# Reshaping a Nanobody Against a Bacterial S-Adenosylmethionine Decarboxylase Core

The target is the core of a bacterial S-adenosylmethionine decarboxylase, an enzyme of polyamine synthesis. The binder is a nanobody, a single antibody domain of 113 residues that meets its target mainly through three loops, CDR1, CDR2 and CDR3.

Target sequence: MATSTYPPETFWGMASAIDIYDCTPEIIRDADAIRRFVVELCDLIEMKRFGKTQVIHFGEDEKVAGFSMTQLIETSLISGHFANLTNTVYLDVFSCKPYPPETVRQFAQHFFGGISSRLNVTYRH

Starting binder sequence: QVQLVESGGGLVQPGRSLRLSCAASGYTISKSAMAWYRQAPGKQRELVASILSSGRTSYADSVKGRFTISRDNGKNTVYLQMNSLKPEDTAVYYCNVMAKDYWGQGTQVTVSS

Modelled complex:
Amino acid sequence: MATSTYPPETFWGMASAIDIYDCTPEIIRDADAIRRFVVELCDLIEMKRFGKTQVIHFGEDEKVAGFSMTQLIETSLISGHFANLTNTVYLDVFSCKPYPPETVRQFAQHFFGGISSRLNVTYRH
Amino acid sequence: QVQLVESGGGLVQPGRSLRLSCAASGYTISKSAMAWYRQAPGKQRELVASILSSGRTSYADSVKGRFTISRDNGKNTVYLQMNSLKPEDTAVYYCNVMAKDYWGQGTQVTVSS
Repeated sequence: MATSTYPPETFWGMASAIDIYDCTPEIIRDADAIRRFVVELCDLIEMKRFGKTQVIHFGEDEKVAGFSMTQLIETSLISGHFANLTNTVYLDVFSCKPYPPETVRQFAQHFFGGISSRLNVTYRH
Repeated sequence: QVQLVESGGGLVQPGRSLRLSCAASGYTISKSAMAWYRQAPGKQRELVASILSSGRTSYADSVKGRFTISRDNGKNTVYLQMNSLKPEDTAVYYCNVMAKDYWGQGTQVTVSS
């Protein structure tokens, strides 16, 4: 009986955590810009949005104050927090449909005007 | 049977222009986000320009104002117009369907002073 192997990178889904530093303050404090980012990201990775993009400002604790965003996608979700104090964007992109995480990191960094960024990818089984 | 074929690369002097083409076959590009990436020796492949299915474009900061991505759906072809080329633009340029694992073979661009 001939042996078979699964592809080396078989997984159920993937989640990217992207931290973007020194972002343009006017962009990360603009709810309409954040909504536009979600539309453009979903077009780029060919994922269909489900429902409206929620963008809500939380300001009680100044250390972490800023917009939070959530967007359901048909098999996934996107979320983020846009920290006012540090001009840092924290994004999570989770999908059971594969997408190119480095492409997402570069796109997001350029959209929000970040000087640098970090990417951590987790594969779900 | 999907094929992306890049062309238009070459050796040019700084400040000159090149136009890259990416002809697709076996895949219709009109409904997909398309991109140009580049990879210089010893560096990671980086996104240079993208064009969404809506027609909206995006560019790496290092090329804004100098490079223009466009698409001709009738010819099933994506273009990258590269003006004011710099030695730092030297790389292999790849065409890509952004949401999928479809890549061309690449075309070499060398900007030499």

Numbering is sequential along each chain, not an antibody scheme. The structures and the binding outcomes described here all come from a computer model; none was measured in a laboratory.

## The site and the starting contacts

The starting nanobody sits on a target helix that presents R36, E40, D43, L44 and I45, with E46 in the loop just after it and T103 on a second helix. The surface is mixed: L44 offers a greasy patch, while E40, D43 and E46 surround it with negative charge.

In CDR1, the binder's S32 hydrogen-bonds to the target's E46, and A33 packs against L44. In CDR2, L52 lies over E40, D43 and L44, S53 bonds to D43 through both its backbone and its side chain, and R56 forms a salt bridge with E40 despite having the like-charged R36 nearby. In CDR3, M98 packs on L44 and T103, and A99 on I45 and E46.

Each variant below is compared with the current lead, which at first is this starting design. A substitution is kept only if the variant carrying it becomes the new lead.

## The CDR2 edge near R36 and E40

The first variant is R56Y. The binder's R56 packs on the target's E40 and pairs with it in a salt bridge, with R36 close by. With R56Y, the predicted affinity of the binder for the target falls, and the starting design remains the lead. The model gives no trustworthy placement for Y56, so its new contacts cannot be read. A likely reason is charge: tyrosine is neutral and cannot replace the salt bridge to E40.

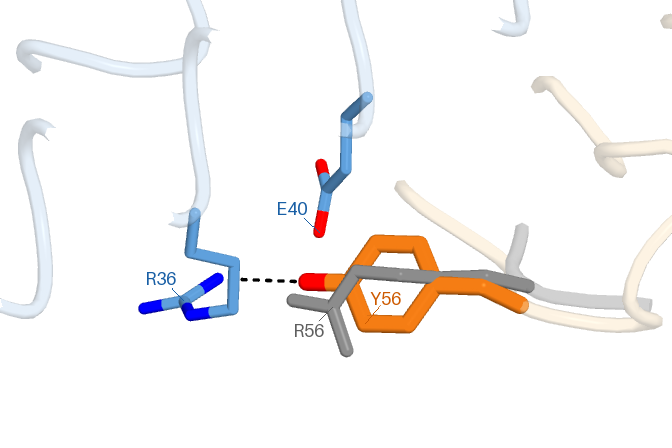
Close-up of R56Y, with the old side chain in gray, the new one in orange and the target's R36 and E40 in blue. Dashes in these pictures mark polar contacts in a single prediction; some don't hold up in repeat predictions, and the text doesn't count them.

The next variant joins two substitutions, A33V + R56Y. The binder's A33 rests on the target's L44, and R56 holds E40 as before. The predicted effect of A33V + R56Y on binding is unfavorable, and the lead does not change. Neither new side chain is placed with confidence. Losing the charge at position 56 may again contribute, but this pair cannot show what valine does at position 33.

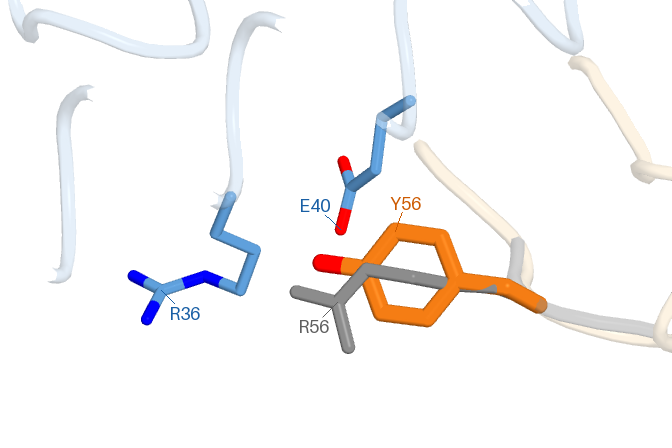
Close-up of R56Y from the paired variant, laid onto the earlier design's pose, with the target's R36 and E40.

Consider S58W. The binder's S58, also in CDR2, has no steady contact with the target. Relative to the current lead, the predicted affinity of this variant is lowered, and the serine stays. The model is unsure where W58 goes, so the contacts do not explain the result. The jump in size from serine to tryptophan may be more than this spot accommodates.

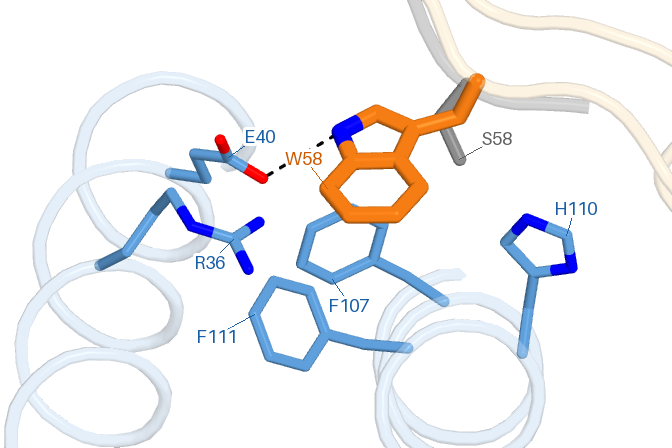
Close-up of S58W, with the target's R36, E40, F107, H110 and F111.

## The loops around L44 and E46

A33E returns to CDR1, where the binder's A33 packs on the target's L44. When A33E is introduced, the modelled complex with the target is weaker, and the substitution is dropped. No reliable pose emerges for E33. Glutamate is both larger than alanine and charged, which probably makes it a poor neighbor for a greasy leucine.

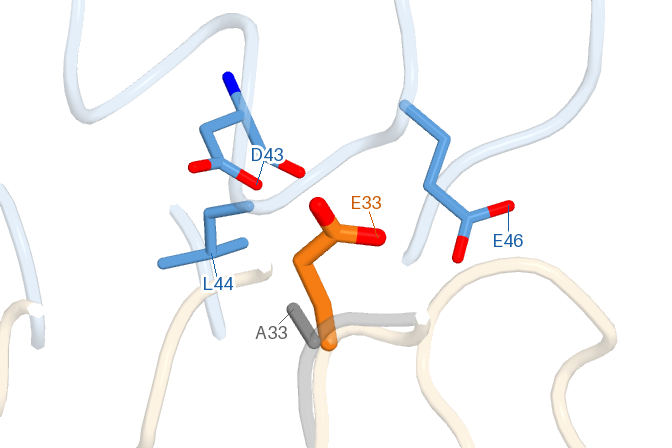
Close-up of A33E, laid onto the earlier design's pose, with the target's D43, L44 and E46.

The variant S54R + A99Q changes two loops at once. In CDR2, the binder's S54 makes only marginal contact with the target's D43; in CDR3, A99 packs on I45 and E46. Summary for S54R + A99Q: a predicted setback, with the lead unchanged. Neither R54 nor Q99 settles into a dependable position. An arginine near D43 looks attractive on charge alone, but both new side chains are much larger than the old ones, and the pair does not reveal which one does the harm.

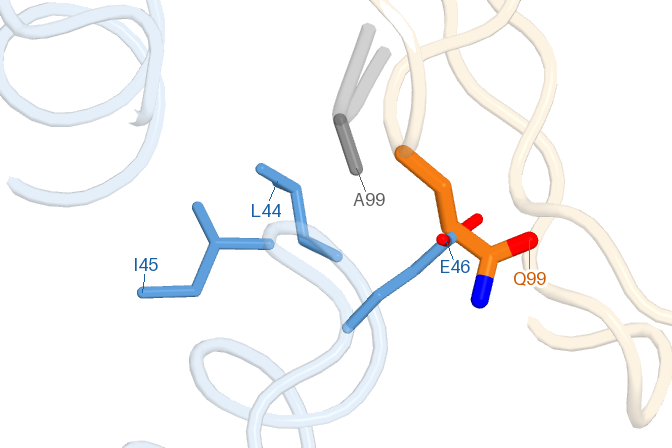
Close-up of A99Q, laid onto the earlier design's pose, with the target's L44, I45 and E46.

S32I replaces the CDR1 serine whose hydrogen bond reaches the target's E46. The S32I variant is predicted to bind the target worse, and the serine is retained. The new residue's position is uncertain. Isoleucine has a purely hydrocarbon side chain, so it cannot supply a side-chain hydrogen bond to E46, and that loss is the probable cause.

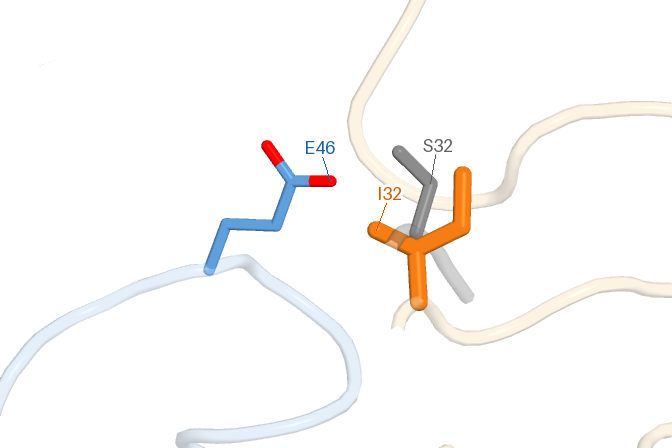
Close-up of S32I, with the target's E46.

## The middle and far end of CDR2

T57A trims a CDR2 residue that neighbors R56. The binder's T57 has no steady contact with the target. With T57A, the predicted affinity of the binder for the target rises, and this variant becomes the current lead. A57 does not touch the target steadily either, so the contacts offer no explanation. The benefit, if real, would have to be indirect.

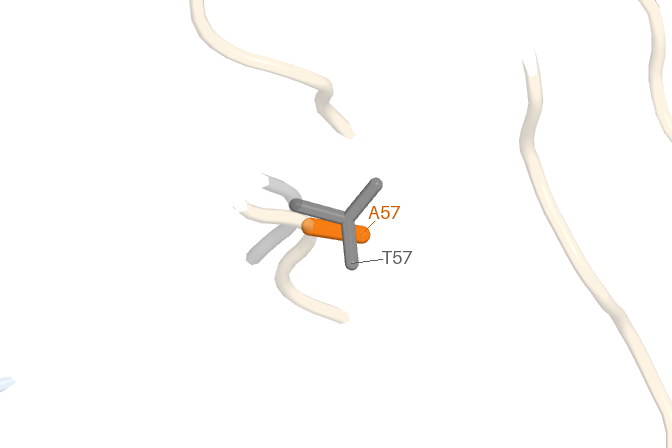
Close-up of T57A, where no target residue is close enough to be drawn.

L52F is tried on the T57A lead. The binder's L52 packs on the target's E40, D43 and L44. The predicted effect of L52F on binding is unfavorable, and leucine stays. Here the model does show the new side chain: F52 keeps all three contacts and adds F107, while R56 no longer packs on E40. The larger ring may gain one neighbor at the expense of another, a reminder that more contact at one position need not mean a better interface.

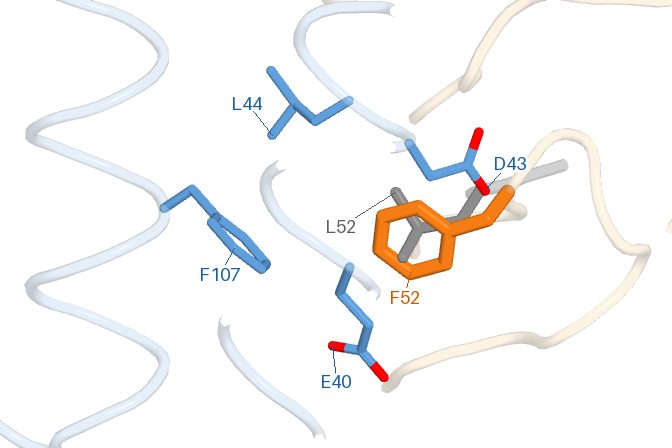
Close-up of L52F, with the target's E40, D43, L44 and F107.

Consider L52R, at the same position and with the same starting contacts to E40, D43 and L44. Relative to the current lead, the predicted affinity of this variant is lowered, and it is set aside. The model does not commit to a pose for R52. Although two acids lie nearby, arginine gives up leucine's greasy match to L44, which may matter more.

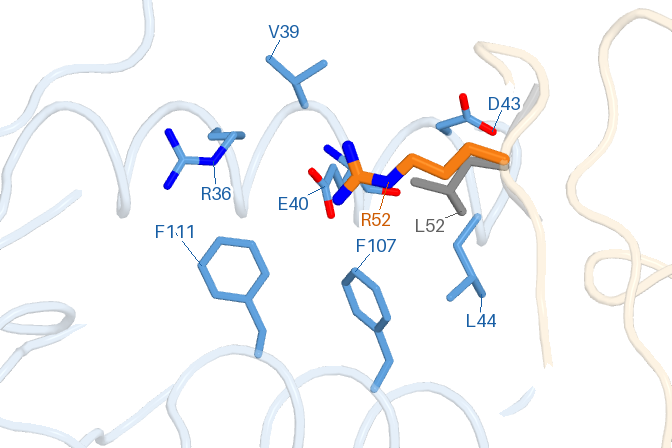
Close-up of L52R, laid onto the earlier design's pose, with the target's R36, V39, E40, D43, L44, F107 and F111.

## CDR1 and CDR2 around D43, L44 and E46

A33P again alters the binder residue that packs on the target's L44. When A33P is introduced, the modelled complex with the target is far weaker, and alanine remains. P33 has no well-defined placement. Proline is bulkier than alanine and makes the backbone more rigid, either of which could disturb this contact.

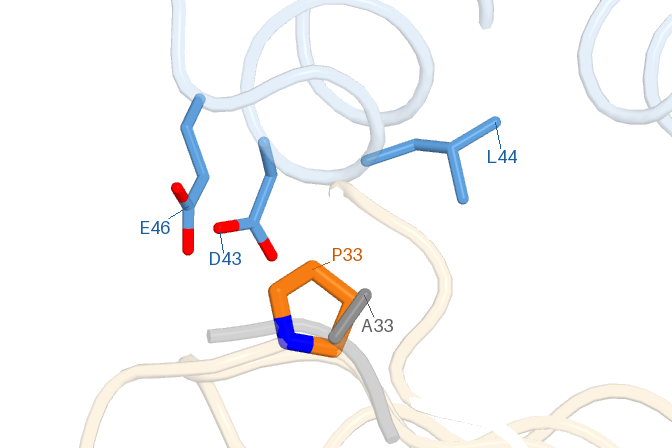
Close-up of A33P, with the target's D43, L44 and E46.

A33V now stands alone, on the T57A lead, with A33 packing on L44 as before. Summary for A33V: a large predicted setback, and the lead holds. V33 cannot be placed with confidence. Valine is greasy, as L44 would seem to want, so polarity is not the problem; the shared feature of valine, proline and glutamate is that each is larger than alanine, which suggests limited room.

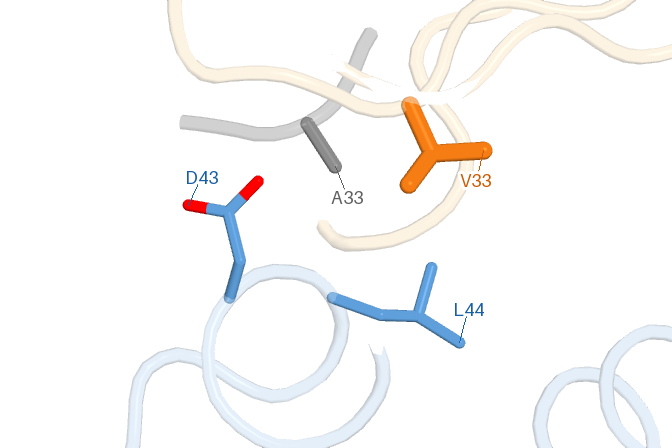
Close-up of A33V, with the target's D43 and L44.

S53G removes a side chain from CDR2. The binder's S53 bonds to the target's D43 twice over, through its backbone and its side chain. The S53G variant is predicted to bind the target better, and it becomes the current lead, carrying T57A with it. G53 keeps the backbone hydrogen bond to D43. Elsewhere, the binder's Y27 gains a hydrogen bond to E46, D101 gains one to T5, and Y102 packs on A2. These new contacts may more than repay the lost side-chain bond.

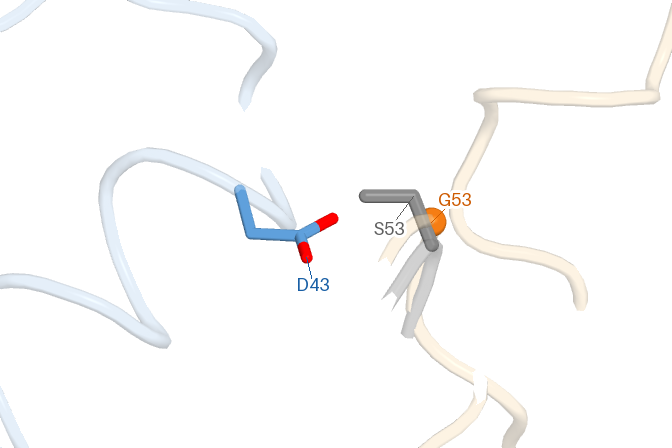
Close-up of S53G, with the target's D43.

S32G revisits the CDR1 serine that hydrogen-bonds to the target's E46. With S32G, the predicted affinity of the binder for the target falls sharply, and serine is kept. G32 has no reliable pose. Glycine, like isoleucine, lacks a polar side chain to offer E46, so the two results at this position point to the same probable cause.

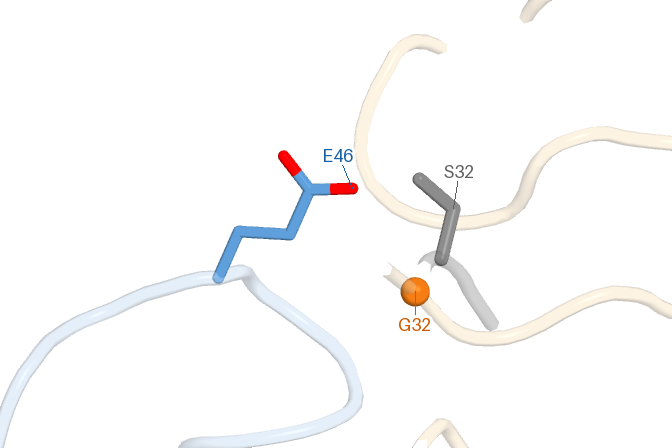
Close-up of S32G, with the target's E46.

## CDR3 over L44, T103 and T5

M98W enlarges a CDR3 residue that packs on the target's L44 and T103. The predicted effect of M98W on binding is strongly unfavorable, and methionine stays for now. W98 is not confidently placed. Tryptophan is greasy enough for L44, so its bulk is the likelier difficulty.

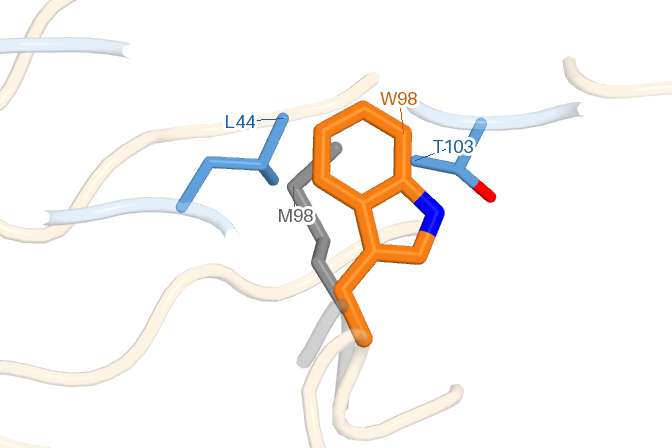
Close-up of M98W, with the target's L44 and T103.

Consider M98A, which shrinks the same residue, again starting from packing on L44 and T103. Relative to the current lead, the predicted affinity of this variant is raised, and it becomes the new lead. A98 still packs on L44 but gives up T103. Around it, the binder's Y37 gains a hydrogen bond to T103, and the backbones of R45 and L47 gain hydrogen bonds to Q106. The smaller side chain may let these framework residues approach the second helix more closely.

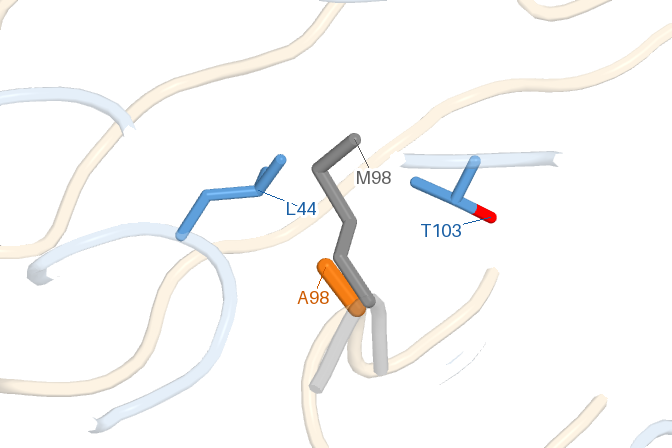
Close-up of M98A, with the target's L44 and T103.

D101E lengthens an acidic CDR3 side chain without changing its charge. The binder's D101 hydrogen-bonds to the target's T5, including its backbone, and packs on T5 and Y6. When D101E is introduced, the modelled complex with the target is tighter, and the variant becomes the current lead. Yet E101 shows no steady contact with the target, so the visible contacts do not account for the gain.

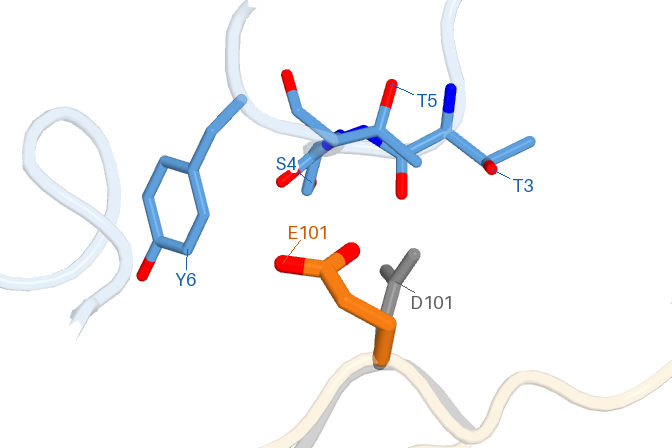
Close-up of D101E, with the target's T3, S4, T5 and Y6.

## CDR2 between the two target helices

S50W + S58G enlarges one CDR2 residue and reduces another. In the current lead, both of the binder's serines graze the target's F107 and do little else. Summary for S50W + S58G: a predicted improvement, and the pair is carried forward. W50 packs on F107 and H110, while G58 has no steady contact. E101 now hydrogen-bonds to T5 and packs on Y6, though Y37 loses its packing on T103 and L47 its packing on H110. An aromatic side chain suits F107 and H110, which probably helps, but the two substitutions were not separated.

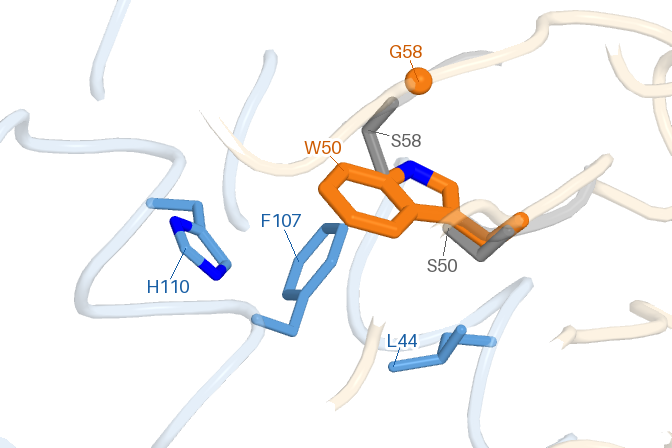
Close-up of S50W + S58G, with the target's L44, F107 and H110.

S54N changes a CDR2 residue whose backbone hydrogen-bonds to the target's D43. The S54N variant is predicted to bind the target much worse, and serine stays. N54 keeps that backbone bond, but the binder's E101 loses both its hydrogen bond to T5 and its packing there. Asparagine is larger than serine, which may shift the fit, though the contacts explain only part of so large a drop.

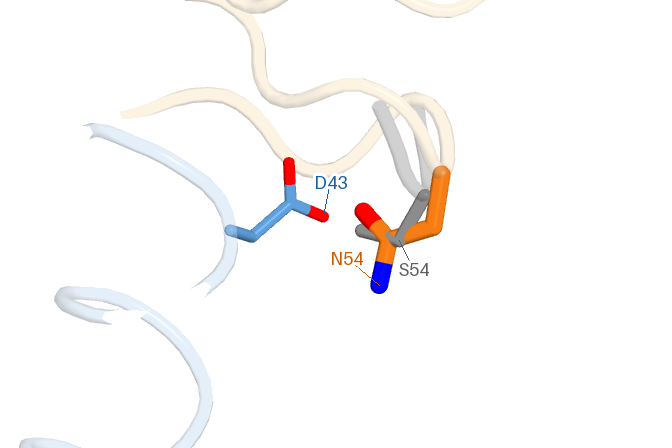
Close-up of S54N, with the target's D43.

## The finished interface

The best design overall is the S50W + S58G variant, which also carries T57A, S53G, M98A and D101E. Its predicted affinity is far better than that of the starting design, and the model is confident in its interface.

Final binder sequence: QVQLVESGGGLVQPGRSLRLSCAASGYTISKSAMAWYRQAPGKQRELVAWILGSGRAGYADSVKGRFTISRDNGKNTVYLQMNSLKPEDTAVYYCNVAAKEYWGQGTQVTVSS

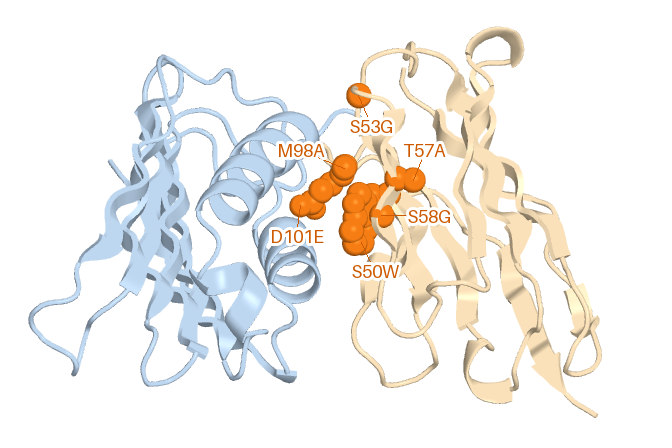
The whole final complex, with the target in pale blue, the binder in pale orange and the side chains that differ from the start as orange spheres.

## What this target wants from a binder

The predictions favor a close, small-residue fit around L44. At position 33, alanine outperforms valine, proline and glutamate; at position 98, alanine outperforms methionine, and tryptophan does badly. Leucine suits position 52, where it covers E40, D43 and L44 better than phenylalanine or arginine does.

Around this patch, the acids ask for specific polar partners. Serine at position 32 answers E46, and neither isoleucine nor glycine replaces it. Arginine at position 56 answers E40, and tyrosine does not. D43 is met by the backbones of residues 53 and 54: glycine is favored at 53, while serine at 54 is favored over asparagine. Arginine at 54 also appeared in a losing variant, but alongside A99Q, so neither change can be judged alone.

On the second helix, F107 and H110 appear to welcome an aromatic residue, supplied by tryptophan at position 50. That lesson is tentative, because S58G came with it. Position 58 itself disfavors tryptophan. Framework residues Y37, Q44, R45 and L47 add contacts to E102, T103, Q106 and F107, and are worth preserving.

Glutamate at 101 and alanine at 57 are also favored, for reasons the contacts leave unclear, although E101 does reach T5 in the final design. Above all, the predictions advise against adding bulk beside L44, against giving up the polar partners of E40 and E46, and against assuming that a larger or better-charged side chain will improve the fit.